Side-chain choices in a minibinder for a BPL/LPL catalytic domain

The starting design is a 67-residue minibinder modelled against a BPL/LPL catalytic domain-containing protein from Microthrixaceae. Its second strand pairs with a target strand, flanked by its first helix, its loops and the rest of its sheet. All structures and effects on binding here are computed predictions, not measurements.

Target sequence: MKPGPEATPLEESPHHGLRRWSGAPATFHAADLPTPALGSVEVWAVTSDRPTVVAGSTQRDLLDVGLAARAGLDVARRRTGGGVVVVDPQSSVWLDVVLARGDGRVSDDVGRSFDWVGSVLAGALREAGVEVAVHRGPGRWDELGRLICFAGVGPGECLDRDGRKVLGLSQRRTRDQVRFQAMAYLEVPVALTPAAIADHRLPGAGDGKPMSRQAVEAELGRRTASLGTGRTIAWWRSHLGQSLLNA

Starting binder sequence: MSGEEYRLNFDEFYEYADELAREYAEDGEWAVVLSDGKRGYVRIADYRVRFRTKDSYVYVRPVLERV

Predicted complex (target, then binder):
């Protein structure tokens, strides 16, 4: 499969900043996104053309290329933090959100830096009938939660009433910009998510033995919640994206 | 001293990141990457420097770890 074309932002009025991008996740994760003017927000609605397993910025040598190929997954690494994520073209709702550093919506206090984006997305989810609460305070990270994004919980992320993760967030900030990456799923790919993780990198089971892939899958099923198929990916990208642009 | 951290306000934190980037990164760039809202690291070339936050301060462990 070939990488998709480079993103082509739509020419829009001042009230529209939703950018659309289509292609390989690896290409998008490698791209530097333009920094908007101070006080503006840019939202990128990302369409993947291939199933992809994505390691976080510090997860070197985590993903086994042979296992990924057997599972039908391309391999990518992103520049934001956190754990492994699968981008599933049939299920993933993926947005990147970019602001200039110094925007009043994003605090220089890095401990509060997810507050705005998390609150807006939770509100948008609730408007669409998805009952969620924003997680506040310190992250909840066991070994599996540090390994796999949707197995853990961080501040600003959206949980259902049973504490299951509905929407995940990560961030990277530089001198001139703050970039958030947000993902939710119509159906969380619980079996596919651990499929490409190298055997020796799977965490311990607490009894001195490593977790099996089936055990990881079961834990993901218990820790995560899907949006369901009542609405399309395109609908969700537009709804969440417009909420961020109007906030 | 093992476990020692520098306590920095946010201006000092970003100045510290600039200092590390000048010394350890060919392009002089840094990025702050967050694991959660209370802890993260500064990425400098192939290294990282861990930090945590509390009460509007950043506590930086001054150890460059290879990523």
């Amino acid at each position: 499969m070939k990488p998709g074309p480079e993103a082509t932002p739509l020419e829009e009025s001042p009230h529209h900043g939703l950018r659309r991008w289509s292609g390989a996740p690896a290409t998008f994760h490698a791209a530097d996104l333009p920094t908007p003017a101070l006080g503006s927000v840019e939202v990128w609605a990302v369409t993947s053309d291939r199933p992809t397993v994505v390691a976080g910025s510090t997860q070197r040598d985590l993903l086994d290329v042979g296992l990924a190929a057997r599972a039908g997954l391309d391999v990518a690494r992103r520049r934001t933090g956190g754990g492994v994520v699968v981008v599933d073209p049939q299920s993933s709702v993926w947005l990147d959100v970019v602001l200039a550093r110094g925007d009043g919506r994003v605090s220089d206090d890095v401990g509060r830096s997810f507050d705005w984006v998390g609150s807006v997305l939770a509100g948008a989810l609730r408007e669409a009938g998805v009952e969620v609460a924003v997680h506040r305070g310190p992250g909840r990270w066991d070994e599996l939660g540090r390994l796999i994004c949707f197995a853990g919980v961080g501040p600003g992320e959206c949980l259902d009433r049973d504490g299951r993760k509905v929407l995940g967030l990560s961030q990277r900030r530089t001198r001139d910009q703050v970039r958030f990456q947000a993902m939710a799923y119509l159906e969380v790919p619980v079996a596919l998510t651990p499929a490409a993780i190298a055997d020796h990198r799977l965490p311990g089971a607490g009894d001195g033995k490593p977790m099996s892939r089936q055990a990881v899958e079961a834990e993901l099923g218990r820790r995560t919640a899907s949006l369901g198929t009542g609405r399309t990916i395109a609908w969700w990208r537009s709804h969440l994206g417009q909420s961020l642009l109007n906030a | 001293m093992s476990g020692e951290e520098y306590r920095l306000n946010f201006d000092e934190f970003y100045e510290y990141a600039d200092e590390l980037a000048r010394e350890y990164a060919e392009d002089g760039e840094w990025a702050v990457v967050l694991s959660d809202g209370k802890r993260g690291y500064v990425r400098i070339a192939d290294y990282r420097v861990r930090f945590r936050t509390k009460d509007s301060y950043v506590y930086v462990r001054p150890v460059l770890e290879r990523v």

At the centre, binder Val32 hydrogen-bonds backbone to backbone with target Arg173, and binder Leu34 rests on target Val110 and Phe114. The site is rich in arginine, including target Arg175, which forms salt bridges with binder Asp18 and Glu29. Each step mutates the working design, the best binder so far, and is judged against it.

Step 1, A21W with D36F, is predicted to be strongly damaging. Ala21, in the first helix, only grazes target Arg175, while loop residue Asp36 lies against target Trp141 and hydrogen-bonds to it. The variant cannot be placed reliably. Phenylalanine cannot keep that bond, though tryptophan's bulk may also matter.

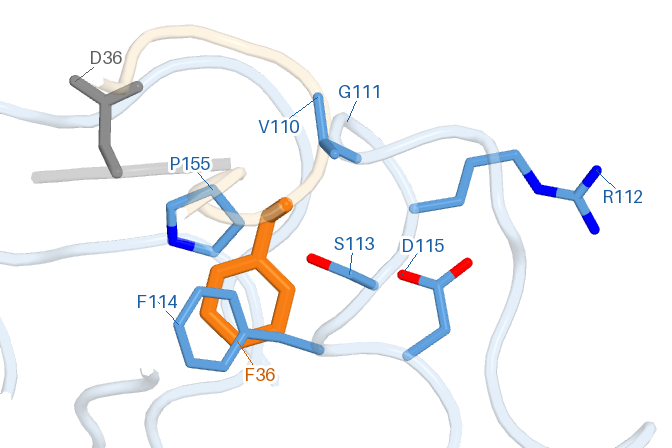
D36F overlaid on the earlier pose near target Val110 and Phe114, with the old side chain gray, the new one orange and target residues blue. Here and below, any dashes link polar atoms that lie close in one sampled model; some don't hold up in repeat predictions, and the text doesn't count them.

Step 2 pairs S35L with D36L and is also predicted to be strongly damaging. Loop residue Ser35 brushes target Trp141, the partner of Asp36. Two leucines strip this stretch of polar side chains, which may explain why no dependable pose emerges.

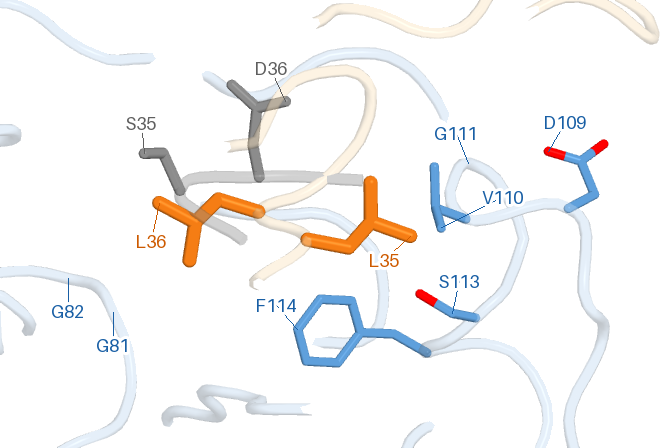
S35L and D36L on the earlier pose, near target Gly81, Gly82 and Phe114.

In step 3, V33I with Y57K is predicted to be strongly advantageous. On the second strand, Ile33 keeps valine's contact with target Thr80 and, one carbon larger, also reaches target Arg172. Binder Tyr14 gains packing against target Arg173. Position 57, on the fifth strand, has no lasting target contact before or after. Better packing is plausible, but neither mutation is isolated. Both enter the working design.

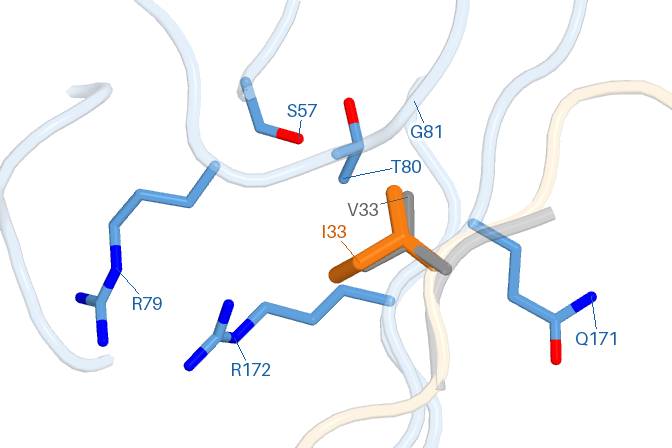
V33I beside target Thr80 and Arg172.

Step 4 introduces R48L and R66W, a pair predicted to be advantageous. On the fourth strand, Arg48 only skims target Thr58, whereas Leu48 settles against it. Loop position 66 holds no steady contact in either form. Binder Asp36 gains a salt bridge to target Arg146, and binder Ile33 trades target Thr80 for Ser57. Shedding two positive charges may suit this arginine-rich surface. Both mutations are carried forward.

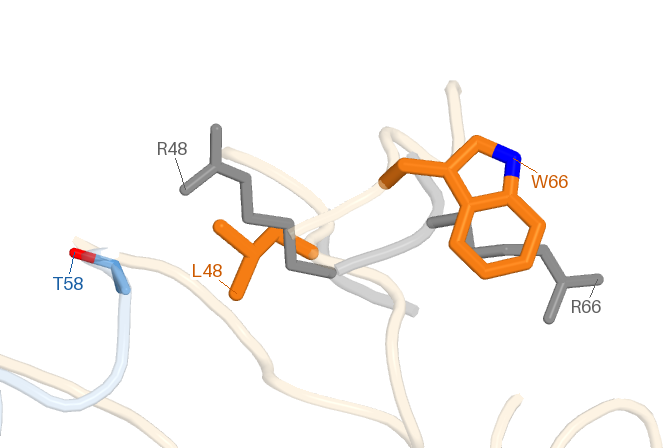
R48L and R66W, shown with target Thr58.

W30Q with A31E, step 5, is predicted to be severely damaging. Loop residue Trp30 spreads across target Arg101, Thr174 and Arg175, and Ala31, on the second strand, sits against target Arg172. The variant's placement is uncertain. Glutamine lacks the broad ring that arginines can lie against, and glutamate may fit poorly despite its complementary charge.

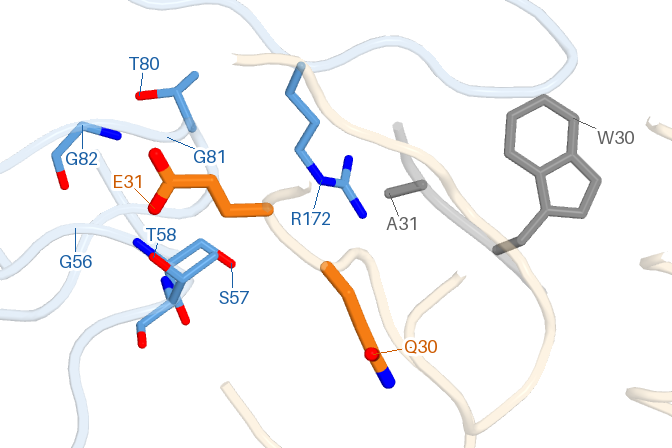
W30Q and A31E on the earlier pose, with target Thr80 and Arg172.

Step 6 combines D18Y and V32Y and is predicted to be strongly damaging. Helix residue Asp18 gives up the charge that pairs with target Arg175, and a large ring at position 32 could crowd the strand pairing at target Arg173. Without a reliable pose, both explanations remain tentative.

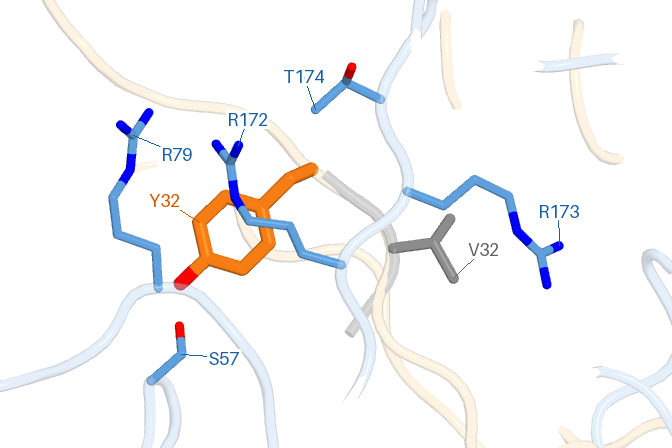
V32Y on the earlier pose, beside target Arg172, Arg173 and Thr174.

In step 7, F51L alone is predicted to be strongly damaging. Phe51, on the fourth strand, touches target Val110, and the leucine variant finds no convincing position on the target. Leucine is also hydrophobic, so the ring's size or shape probably matters, either at the interface or within the binder's fold.

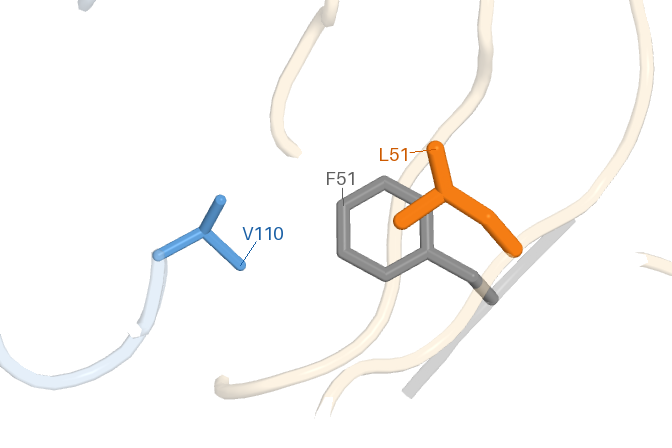
F51L with target Val110.

Step 8, Y14E with D36V, is predicted to be severely damaging. From the helix, Tyr14 lies against target Arg101, Asp108 and Arg173, hydrogen-bonding to the latter two. Asp36 engages target Trp141 and Arg146. The variant has no trustworthy pose, perhaps because two separate attachment points change at once.

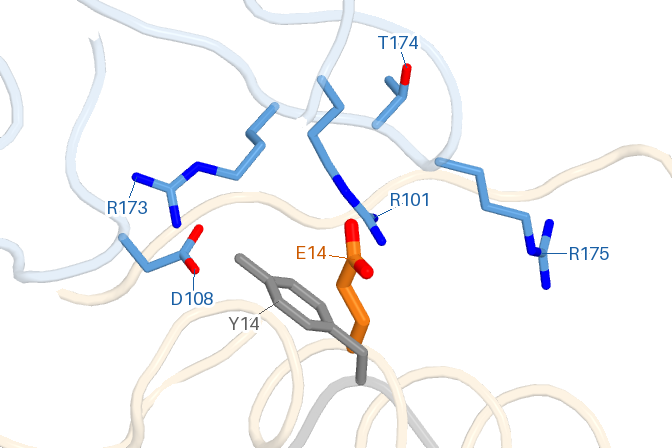
Y14E on the earlier pose, among target Arg101, Asp108 and Arg173.

Step 9 brings V32E and D36M, together predicted to be strongly damaging. Glutamate favors strands less than valine does and may loosen the pairing with target Arg173, while methionine cannot form a salt bridge with target Arg146. The modelled complex is too uncertain to show new contacts.

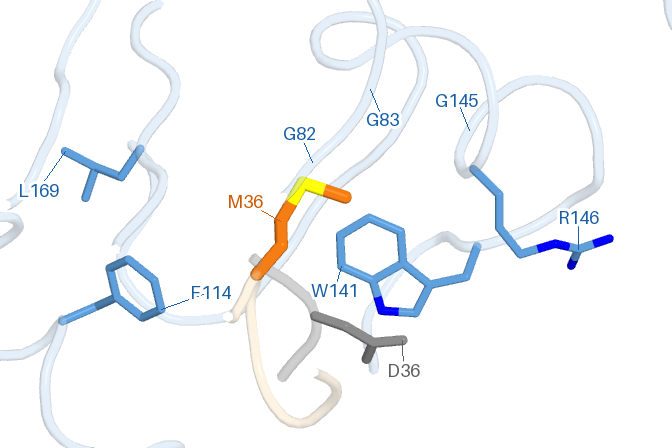
D36M near target Trp141 and Arg146.

S35W, step 10, is predicted to be damaging. In the working design, Ser35 hydrogen-bonds to the backbone of target Gly82. Trp35 instead leans on target Arg146, which loses its salt bridge to binder Asp36, and binder Ile33 loses touch with target Arg172. The new packing appears to cost more than it returns.

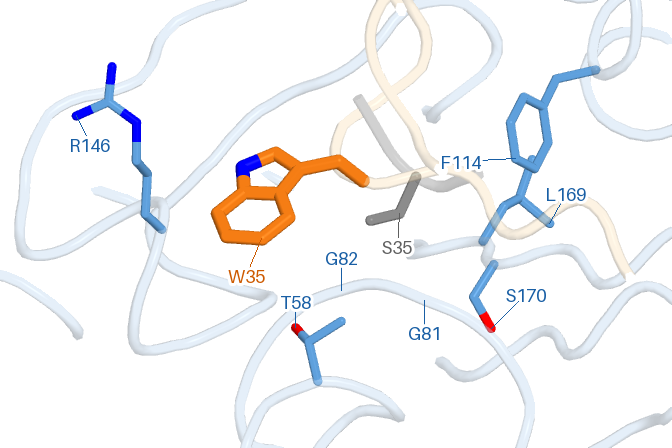
S35W with target Gly82 and Arg146.

In step 11, D36F with R43D is predicted to be strongly damaging. Arg43, on the third strand, hydrogen-bonds to target Ser57 but lies near the like charges of target Arg60 and Arg77. Aspartate might ease that repulsion, yet may be too short to keep the bonds. No reliable pose results, and the loss of Asp36 obscures the effect of the charge reversal.

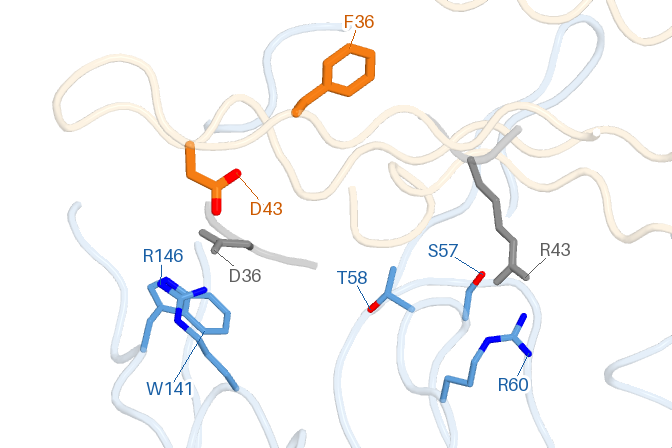
D36F and R43D on the earlier pose, with target Ser57, Arg60, Trp141 and Arg146.

Step 12, F10D with L34P, is predicted to be severely damaging. Helix residue Phe10 rests on target Asp108, which an aspartate would tend to repel. Leu34 covers target Val110 and Phe114 and shares a backbone hydrogen bond with target Gln171. Proline lacks an amide hydrogen and distorts strands, so either mutation could explain the unsettled pose.

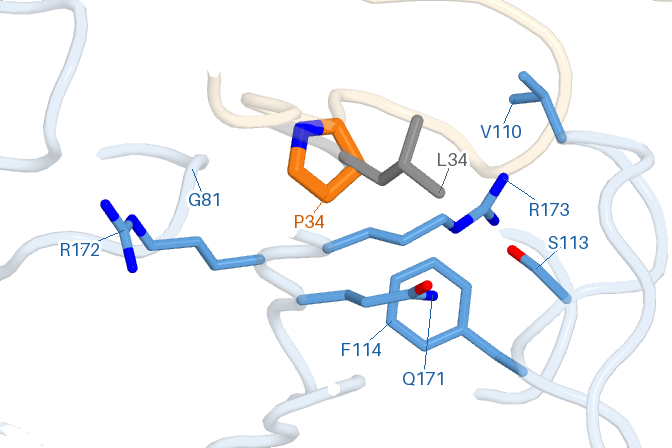
L34P on the earlier pose, near target Val110, Phe114 and Gln171.

Step 13 makes Y14E alone, which is predicted to be damaging. Glu14 forms a salt bridge with target Arg101, but this apparently cannot replace tyrosine's packing and its hydrogen bonds to target Asp108 and Arg173. The setback is smaller than in step 8, suggesting that D36V adds harm there.

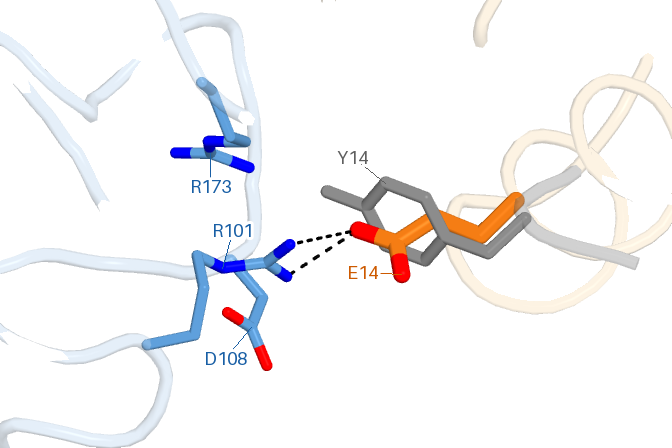
Y14E with target Arg101, Asp108 and Arg173.

R43I and F51I, in step 14, are predicted to be strongly damaging. Ile43 touches target Thr58 in place of arginine's hydrogen bonds to target Ser57, and Ile51 fails to hold the contact with target Val110. Given step 7, losing Phe51 may account for much of the decline.

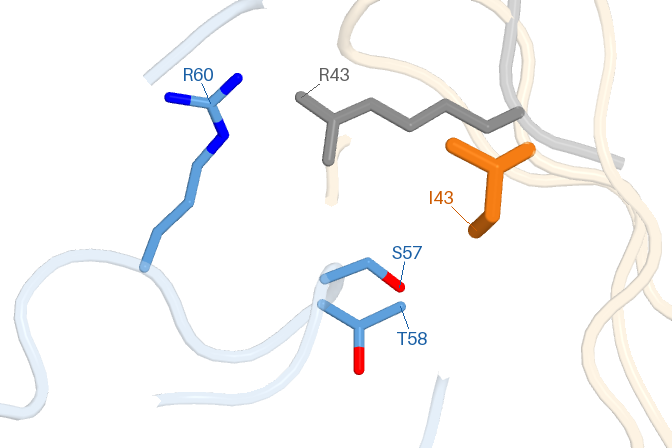
R43I beside target Ser57, Thr58 and Arg60.

Step 15 joins A31W to L34N and is predicted to be strongly damaging. Trp31 retains the contact with target Arg172 and adds target Thr174. Asn34 keeps the backbone pairing and gains a hydrogen bond to target Gln171, but no longer reaches target Phe114. A polar group probably suits this hydrophobic patch poorly, although tryptophan may share the blame.

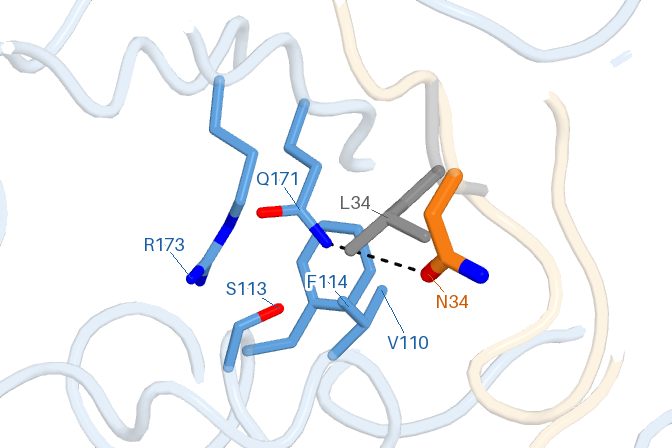
L34N among target Val110, Phe114 and Gln171.

In step 16, T53L is predicted to be advantageous. Thr53, on the fourth strand, touches target Val110 and hydrogen-bonds to its backbone and to target Asp109. Leu53 keeps only the packing, and binder Leu34 loses its contacts with target Gln171. A larger nonpolar side chain against the target's valine seems to outweigh these losses. T53L joins the working design.

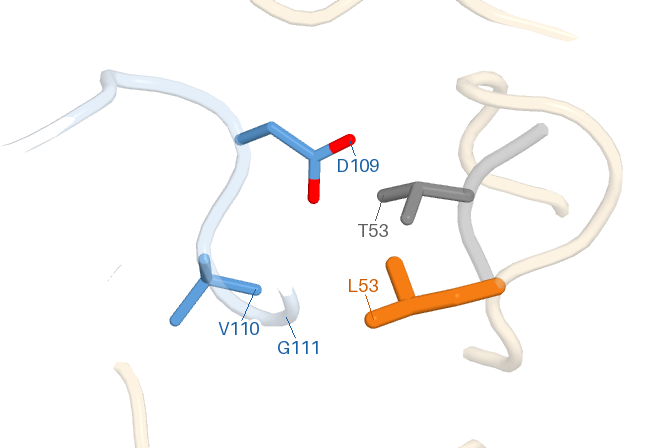
T53L beside target Asp109, Val110 and Gly111.

Step 17, E29F with I33R, is predicted to be severely damaging. Loop residue Glu29 pairs with target Arg175, and Ile33 now rests on target Ser57. The variant cannot be positioned with confidence, plausibly because removing an acid and adding an arginine both work against a positively charged site.

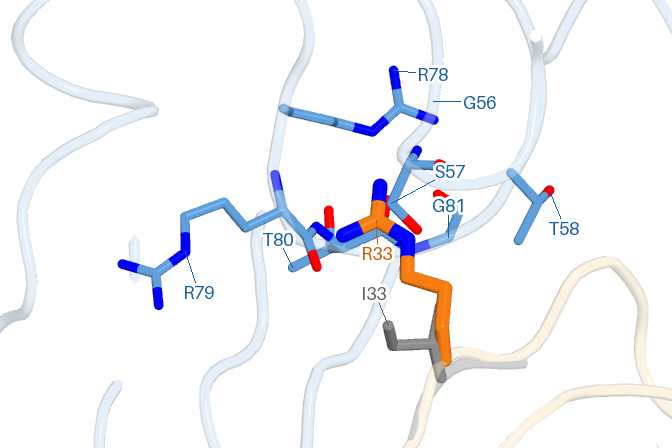
I33R on the earlier pose, near target Ser57, Arg79 and Thr80.

In step 18, I33V with S35V is predicted to be tolerated, with essentially no change. Val33 contacts target Thr80 and Arg172 instead of Ser57, while Val35, like serine in this working design, only grazes target Thr58 and Gly82. The result cautions against crediting step 3 to isoleucine alone. Neither mutation is kept.

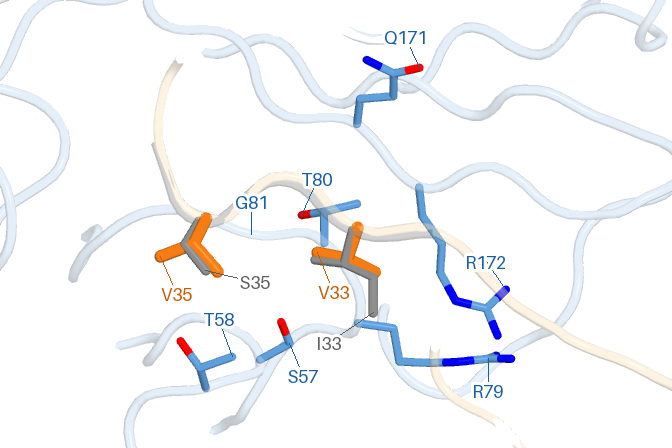
I33V and S35V with target Ser57, Thr58, Thr80 and Arg172.

The best design overall is that of step 16. It carries V33I, R48L, T53L, Y57K and R66W, has a confidently modelled interface, and is predicted to bind far better than the start.

Final binder sequence: MSGEEYRLNFDEFYEYADELAREYAEDGEWAVILSDGKRGYVRIADYLVRFRLKDSKVYVRPVLEWV

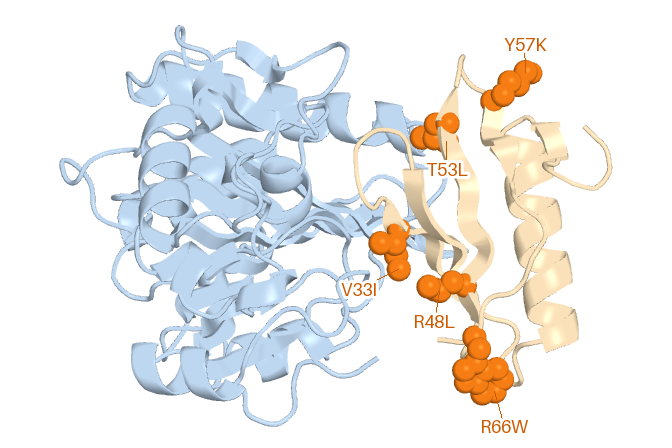
The final complex, with the target pale blue, the binder pale orange and side chains that differ from the start as orange spheres.

For this target, the predictions favor a binder strand paired with target Arg173, with compact nonpolar side chains at binder positions 31 to 33. They favor hydrophobic cover around target Val110 and Phe114, supplied by binder Leu34, Leu53 and an aromatic Phe51, although that ring shows no steady target contact in the final model. Binder Tyr14 and Trp30 lay rings against target arginines, while the binder's acids Asp18, Glu29 and Asp36 complement target Arg175 and Arg146.

Single mutations give the clearest support for Tyr14, Phe51 and Leu53, and for avoiding tryptophan at position 35. Paired mutations argue, less specifically, against proline or polar residues in the pairing strand and against hydrophobic replacements for the acids. A new salt bridge or hydrogen bond is not expected to help if it sacrifices well-fitted packing.